Fitting a helical minibinder to a charged surface of tRNA pseudouridine synthase A

A protein surface rich in charged and polar groups is already well served by water, so a binder must make up for the hydrogen bonds it displaces while covering whatever nonpolar area is available. The site considered here, on tRNA pseudouridine synthase A from Bacteroidota, poses this problem across loops, strands and a stretch of helix. All structures and binding outcomes described here are computed by a model, and none is measured.

The target sequence is: MRQRYFIELSYKGTNYHGWQIQPNAISIQEDLNKALSTLLRENIETVGAGRTDAGVHARFFVAHFDSSNLNIDNNNIVHRLNKFLSNDIAIKKIFKVSETSHTRFDALSRTYKYYICRNKDPFKKDFSYYFPFELDINKINQACKILFSYKDFSCFSKLHTDTKTNNCKIILAECIGKNDMIIFTISADRFLRNMVRAIVGTLIEVGQNRISINEFTQIIESKNRSNAGKSVPAKGLFLEKIEY

The starting minibinder, of 94 residues, is: GDALALLSLPELVARAKALAARVRRLIRASGGISRDAENDDYDAEREIFLTLKAIYDTAKAMEAKGSPTAQSYIDFYRRKNAAVFYGKPDNDNN

In silico complex, binder last:
Amino acid sequence: MRQRYFIELSYKGTNYHGWQIQPNAISIQEDLNKALSTLLRENIETVGAGRTDAGVHARFFVAHFDSSNLNIDNNNIVHRLNKFLSNDIAIKKIFKVSETSHTRFDALSRTYKYYICRNKDPFKKDFSYYFPFELDINKINQACKILFSYKDFSCFSKLHTDTKTNNCKIILAECIGKNDMIIFTISADRFLRNMVRAIVGTLIEVGQNRISINEFTQIIESKNRSNAGKSVPAKGLFLEKIEY
Amino acid sequence: GDALALLSLPELVARAKALAARVRRLIRASGGISRDAENDDYDAEREIFLTLKAIYDTAKAMEAKGSPTAQSYIDFYRRKNAAVFYGKPDNDNN
Repeated sequence: MRQRYFIELSYKGTNYHGWQIQPNAISIQEDLNKALSTLLRENIETVGAGRTDAGVHARFFVAHFDSSNLNIDNNNIVHRLNKFLSNDIAIKKIFKVSETSHTRFDALSRTYKYYICRNKDPFKKDFSYYFPFELDINKINQACKILFSYKDFSCFSKLHTDTKTNNCKIILAECIGKNDMIIFTISADRFLRNMVRAIVGTLIEVGQNRISINEFTQIIESKNRSNAGKSVPAKGLFLEKIEY
Repeated sequence: GDALALLSLPELVARAKALAARVRRLIRASGGISRDAENDDYDAEREIFLTLKAIYDTAKAMEAKGSPTAQSYIDFYRRKNAAVFYGKPDNDNN
């Protein structure tokens, strides 16, 4: 008899090659699986709500796993996991869910924030993209509104197969200036690989007046990744929230 | 989802078997249960997940009504879910 659990965590991605286990690379998933397996004394394999690229951070991430331990004591296991794991990973809670609950496919939305810092700041260097050039935030927000008119975001995806769609439902897209920070926020039901970093990279070109709003629309309609901007550095990107 | 609500249990089972074979080939091409963005077929994996969940939910409703066959569909769900998402052997006799 097995019990499914959700585990909620945050992590600093700087020293990791993303969430997912890969050959010859350090990953969040591998460290979490090892910690859970050691403390629960059984082989534990987690399934994440998605993936984050190398260097991307998560203020909120969720994984699920199945265990023969039907009565995991949340306070005890969370404390022990946090002592076991590196300072880059923090466990928030573990709780019982139904055996059909799925962190990836039950998620209603994901929210990312991307941080651009106009000034060189050693205390923000691991958590923002230093970009000291002028950006027209009003034009960026005009371009953000265009995203709501589309569902096929092939233009922001590096990879396609014959049988999959690149449809995403954008729920929120906005850019704000706050002090020396420019903060882009986007929510959708799902995102394509590298999509948020490609969107921000393209929005920077809009904000620099290198492409117009009409050209931004043409990029989306082209469905061709080669027309979109260069992806921004991972270190500025945070998975902020996942809603169930 | 709406299309799945129209399918009978036998139709859902047949659909799940076909989808599971496809998804297992995609996962094996990606190097196991790890997901690489290059080999990620989100739509196919979501479709098998929803199909298996429909089987499970229907079987649980049958179990609540005392159906003697409900357990075999729950066991089918657990076997296919393990095979598809955890790389376990998919042997219908196990």

The binder initially meets the target mainly through its third and fourth helices. Binder Tyr42, Glu45, Arg46, Phe49 and Phe85 gather around target Phe105, while binder Tyr56, Tyr77 and Arg78 face target Glu99. Each candidate makes one or more swaps in the working design, the best sequence so far, and is compared with it.

The first candidate changes binder Arg46 to Leu and Tyr56 to Lys, and predicted affinity falls sharply. Arg46 originally rests on target Phe105, while Tyr56 lies against target Glu99 and Thr100 and hydrogen bonds to the glutamate. The model cannot place the altered binder reliably, so the new contacts are unknown and neither swap can be singled out. Both are dropped.

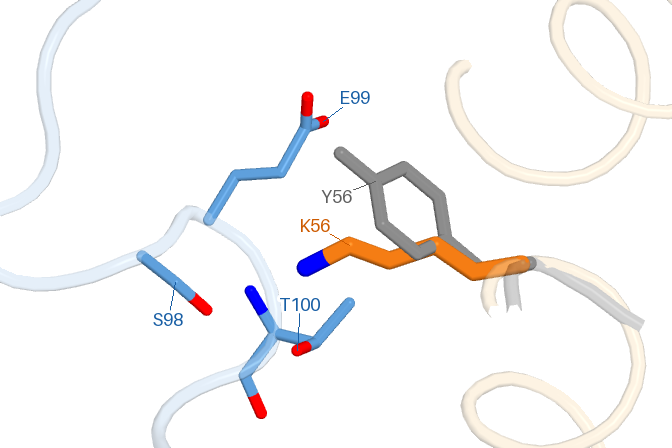
Binder Tyr56 to Lys, overlaid on the earlier pose near target Ser98, Glu99 and Thr100, with the old side chain gray, the new one orange and target residues blue. Each close-up shows one of several predicted models, with close polar atoms joined by dashes; the description keeps to bonds found in a majority of the models.

Swapping binder Asp43 to Tyr and Arg46 to Gln is expected to reduce affinity. Glutamine still touches target Phe105, but tyrosine replaces the aspartate's hydrogen bonds to target Thr165 with packing against that residue and Lys164, and the binder shifts. The threonine may prefer a small hydrogen bond acceptor to a bulky ring. The starting design stays.

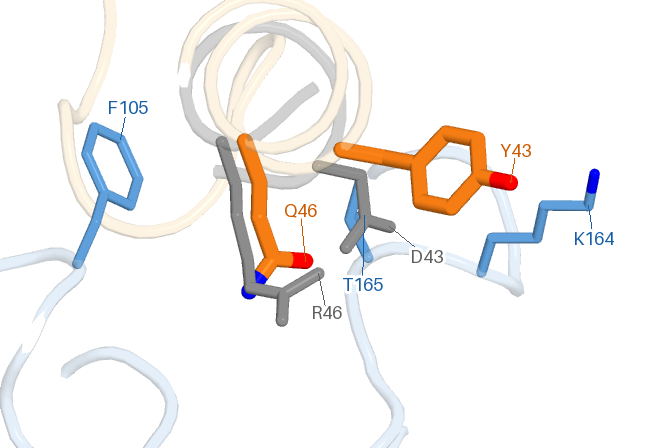
Binder Asp43 to Tyr and Arg46 to Gln, with target Phe105, Lys164 and Thr165.

With binder Phe49 to Leu and Lys53 to Arg, predicted affinity is about unchanged. Leucine keeps contact with target His102 and Phe105, and arginine gains a salt bridge to target Asp106, but binder Phe85 loses touch with Phe105. Gain and loss may cancel, and neither swap is kept.

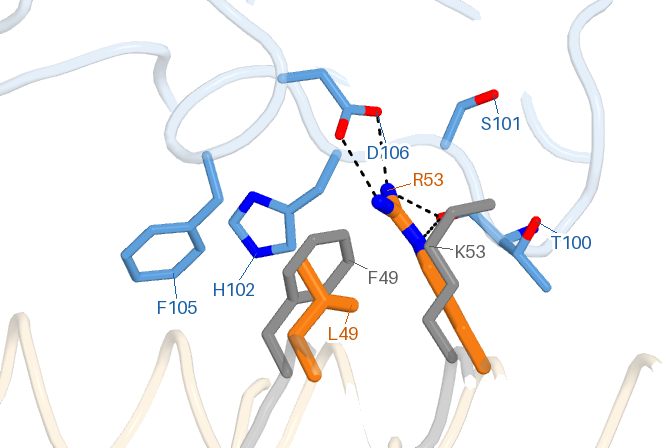
Binder Phe49 to Leu and Lys53 to Arg, with target Thr100, His102, Phe105 and Asp106.

The single swap of binder Tyr86 to Phe is expected to enhance affinity. Without its hydroxyl, this fourth-helix ring stays on target Val47 and also meets target Glu45, perhaps because a plain ring is easier to shield from water. Elsewhere, binder Arg35 gains a backbone hydrogen bond to target Arg51, and binder Asp43 loses a hydrogen bond to target Thr165. Phe86 enters the working design.

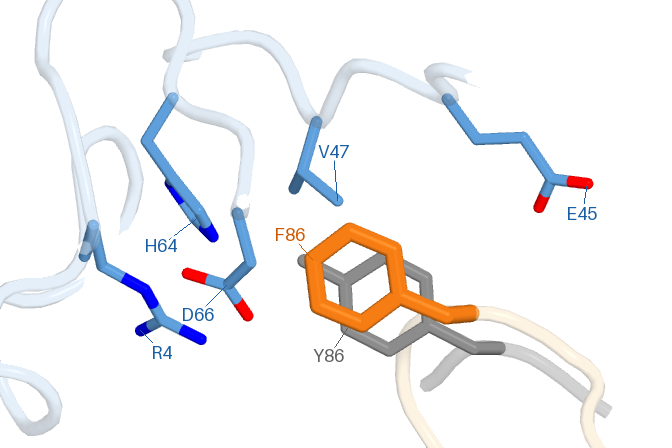
Binder Tyr86 to Phe, with target Glu45, Val47 and His64.

A candidate combining binder Glu38 to Met, Glu45 to Leu and Phe49 to Leu scores far below the working design and is discarded. Position 38 has no lasting contact before or after, and both leucines preserve the earlier packing. However, the salt bridge from binder Glu45 to target Arg104 disappears and the binder moves. Since Leu49 appears tolerated in an earlier candidate, the lost charge pair is the likeliest cause.

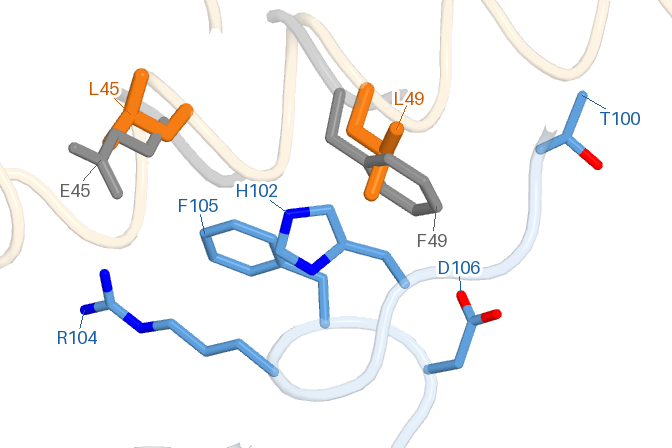
Binder Phe49 to Leu and Glu45 to Leu, with target His102, Arg104 and Phe105.

Changing binder Arg35 to Asp, Glu45 to Trp and Tyr77 to His makes the design much less likely to bind, by the model. Tryptophan touches target Phe105 but cannot form the salt bridge to Arg104. Histidine loses the tyrosine's hydrogen bond to the backbone of target Glu99, and loop position 35 moves from target Arg51 to Gln20 as the binder repositions. Extra aromatic surface seems a poor exchange for these polar links, and the swaps are rejected.

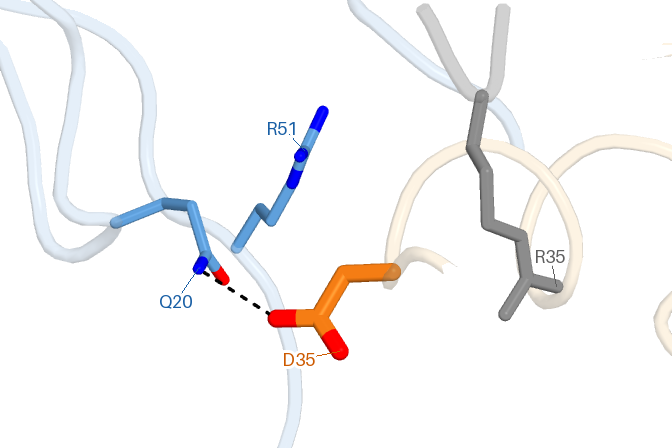
Binder Arg35 to Asp near target Gln20 and Arg51, with the old binder overlaid on the new pose.

Predicted affinity rises with the following combination: see below.

Binder Ala20 to Ile, Arg35 to Glu and Ala82 to Asp come next, and predicted affinity rises. Asp82 reaches from the fourth helix to form a salt bridge with target Arg2, which alanine cannot do, although it also approaches the like charge of target Asp66. Ile20, in the second helix, and Glu35 make no persistent target contact here. Binder Asp43 regains its bond to target Thr165, while binder Lys88 loses a salt bridge to target Glu45. The new charge pair is a plausible but unisolated explanation, and all three swaps are carried forward.

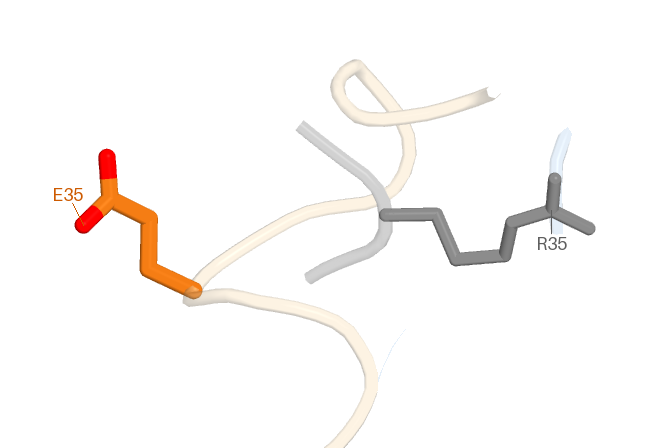
Binder Arg35 to Glu, with the old binder overlaid on the new pose and no target residue near enough to draw.

Together, binder Glu45 to Gln and Phe49 to Leu are expected to hurt badly. Packing on target His102 and Phe105 survives, and glutamine nearly matches glutamate in shape, but its neutral amide makes no salt bridge with target Arg104. A new bridge from binder Lys53 to target Asp106 does not rescue the candidate. This suggests that the charge at binder position 45 matters, and the working design is retained.

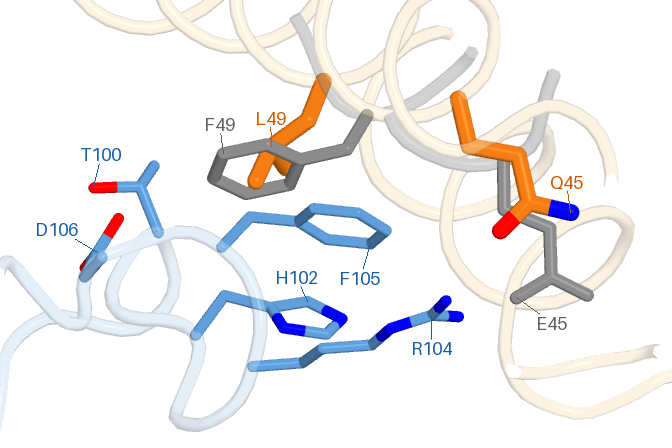
Binder Phe49 to Leu and Glu45 to Gln, with target His102, Arg104, Phe105 and Asp106.

The candidate with binder Leu26 to Phe, Tyr42 to Phe and Asp43 to Ile scores below the working design and is set aside. Phe42 still lies against target Arg104, Phe105 and Arg190, but position 26 loses its contact with target Thr163. Isoleucine touches target Thr165 without hydrogen bonding to it, which again hints that this loop favors a polar partner, though the other swaps may contribute.

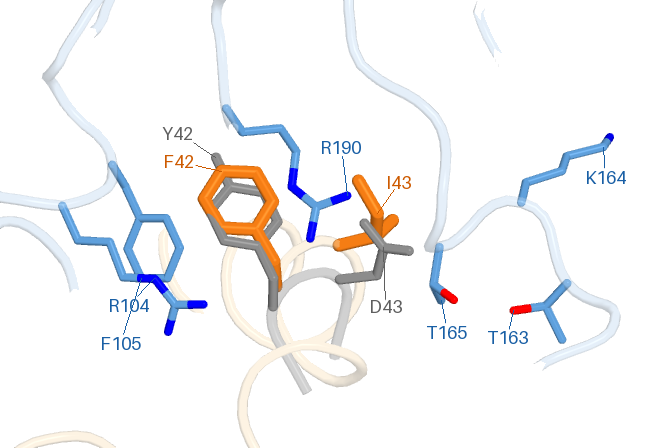
Binder Tyr42 to Phe and Asp43 to Ile, with target Arg104, Phe105, Thr165 and Arg190.

Swapping binder Phe49 to Tyr and Asn81 to Ser is expected to help. Tyrosine keeps the ring against target His102 and Phe105 and adds hydrogen bonds to target Asp106 and the backbone of Thr100. Binder Phe85 now also reaches target His102, and binder Phe86 reaches target His64. Position 81 only grazes target Arg4 in either form, so the well-partnered hydroxyl is the likelier source of the gain. Both swaps join the working design.

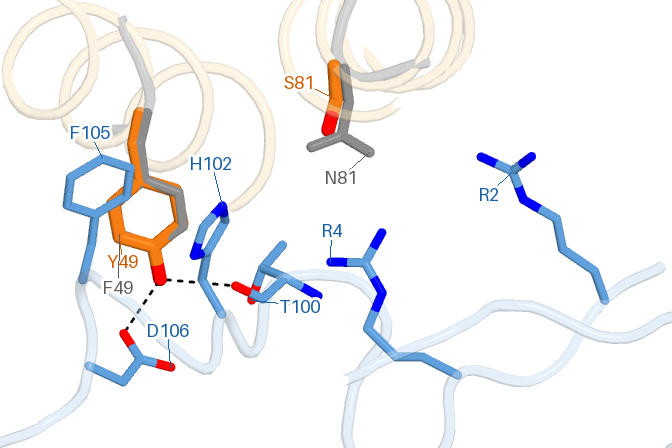
Binder Phe49 to Tyr and Asn81 to Ser, with target Arg4, Thr100, His102, Phe105 and Asp106.

When binder Asp36 changes to Tyr and Phe85 to Leu, predicted affinity falls. Tyr36 loses the aspartate's faint contacts with target Leu159 and Arg193, and leucine no longer holds target His102 and Phe105. The binder shifts, gaining backbone hydrogen bonds near its loop but breaking the bridge from its Asp82 to target Arg2. Position 85 may need the reach of a ring. Neither swap is adopted.

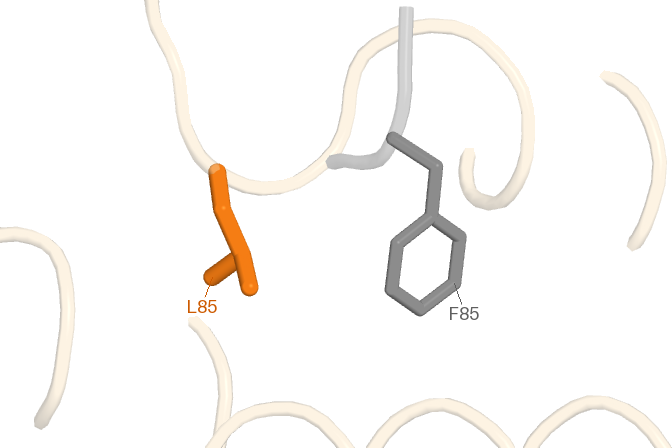
Binder Phe85 to Leu, with the old binder overlaid on the new pose and no target residue near enough to draw.

On its own, binder Ser81 to Trp leaves the design less likely to bind, by the model. The indole presses against target Arg4 and His102, where serine makes almost no contact, while binder Phe86 trades target His64 for Asp66. The added bulk may disturb neighboring packing more than it contributes, and serine remains.

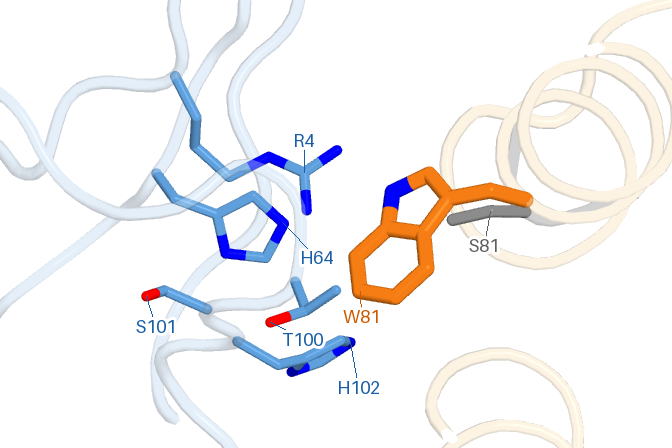
Binder Ser81 to Trp, with target Arg4, His64 and His102.

A candidate carrying binder Asp36 to Gly, Tyr77 to Phe and Phe86 to Val scores about level with the working design. Phe77 stays on target Thr100 but loses the hydrogen bond to Glu99, and valine touches target Glu45 without reaching Val47 or His64. A backbone hydrogen bond from Gly36 to target Arg51, perhaps allowed by a more flexible loop, may offset these losses. The swaps are not carried forward.

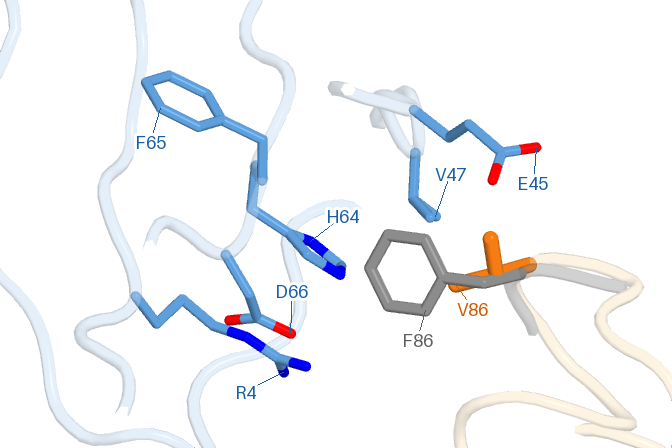
Binder Phe86 to Val, with target Glu45, Val47 and His64.

Binder Glu38 to Ala is expected to make little difference to affinity. It removes a salt bridge to target Arg193 and leaves only a glancing contact with target Thr161. This charge pair, at the start of the third helix, may barely repay the cost of displacing water. The working design keeps Glu38.

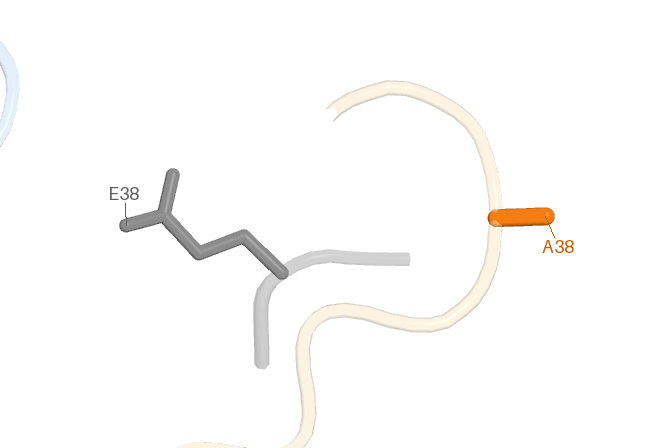
Binder Glu38 to Ala, with the old binder overlaid on the new pose and no target residue near enough to draw.

Changing binder Asn39 to Thr, Glu45 to Asp and Asp82 to Leu is expected to reduce affinity. Thr39 loses contact with target Leu159, and Leu82 gives up the salt bridge to target Arg2. Asp45 retains the negative charge yet no longer pairs with target Arg104, presumably because it is a methylene shorter. These losses cannot be separated, and the candidate is dropped.

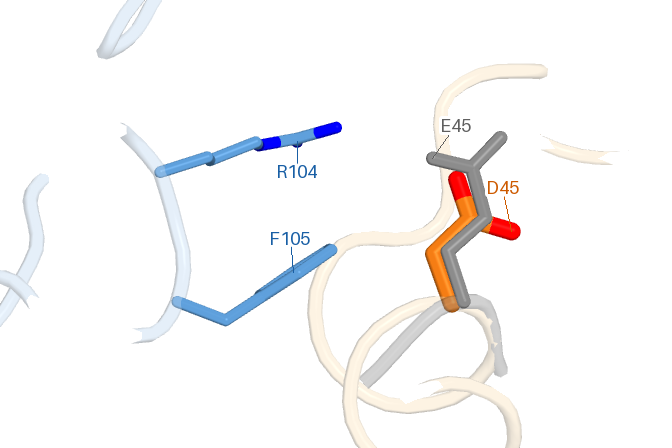
Binder Glu45 to Asp, with target Arg104 and Phe105.

The best design overall therefore carries Ala20 to Ile, Arg35 to Glu, Phe49 to Tyr, Asn81 to Ser, Ala82 to Asp and Tyr86 to Phe. It scores far above the starting design, and its interface is predicted with confidence.

Its sequence is: GDALALLSLPELVARAKALIARVRRLIRASGGISEDAENDDYDAEREIYLTLKAIYDTAKAMEAKGSPTAQSYIDFYRRKSDAVFFGKPDNDNN

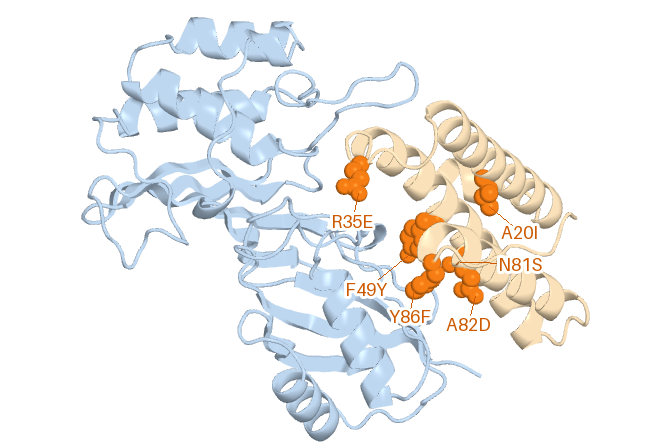
The final complex, with the target pale blue, the binder pale orange and side chains that differ from the start as orange spheres.

The predictions favor an aromatic cluster around target Phe105 and His102, supplied by binder Tyr42, Tyr49 and Phe85, with the Tyr49 hydroxyl bonding to target Thr100 and Asp106. They also favor phenylalanine over tyrosine at binder position 86, beside target Val47. Around these rings, the preferred binder has well-placed acids: above all Glu45, with the charge and length to pair with target Arg104, then Asp43 for target Thr165 and probably Asp82 for target Arg2, although the evidence for each comes from combined swaps. The salt bridge from binder Glu38 appears dispensable. By the model, the changes to avoid are neutralizing or shortening binder Glu45, replacing Asp43 with a large, less polar residue, removing the ring at 85, crowding position 81 with tryptophan, and introducing Leu46 and Lys56 together.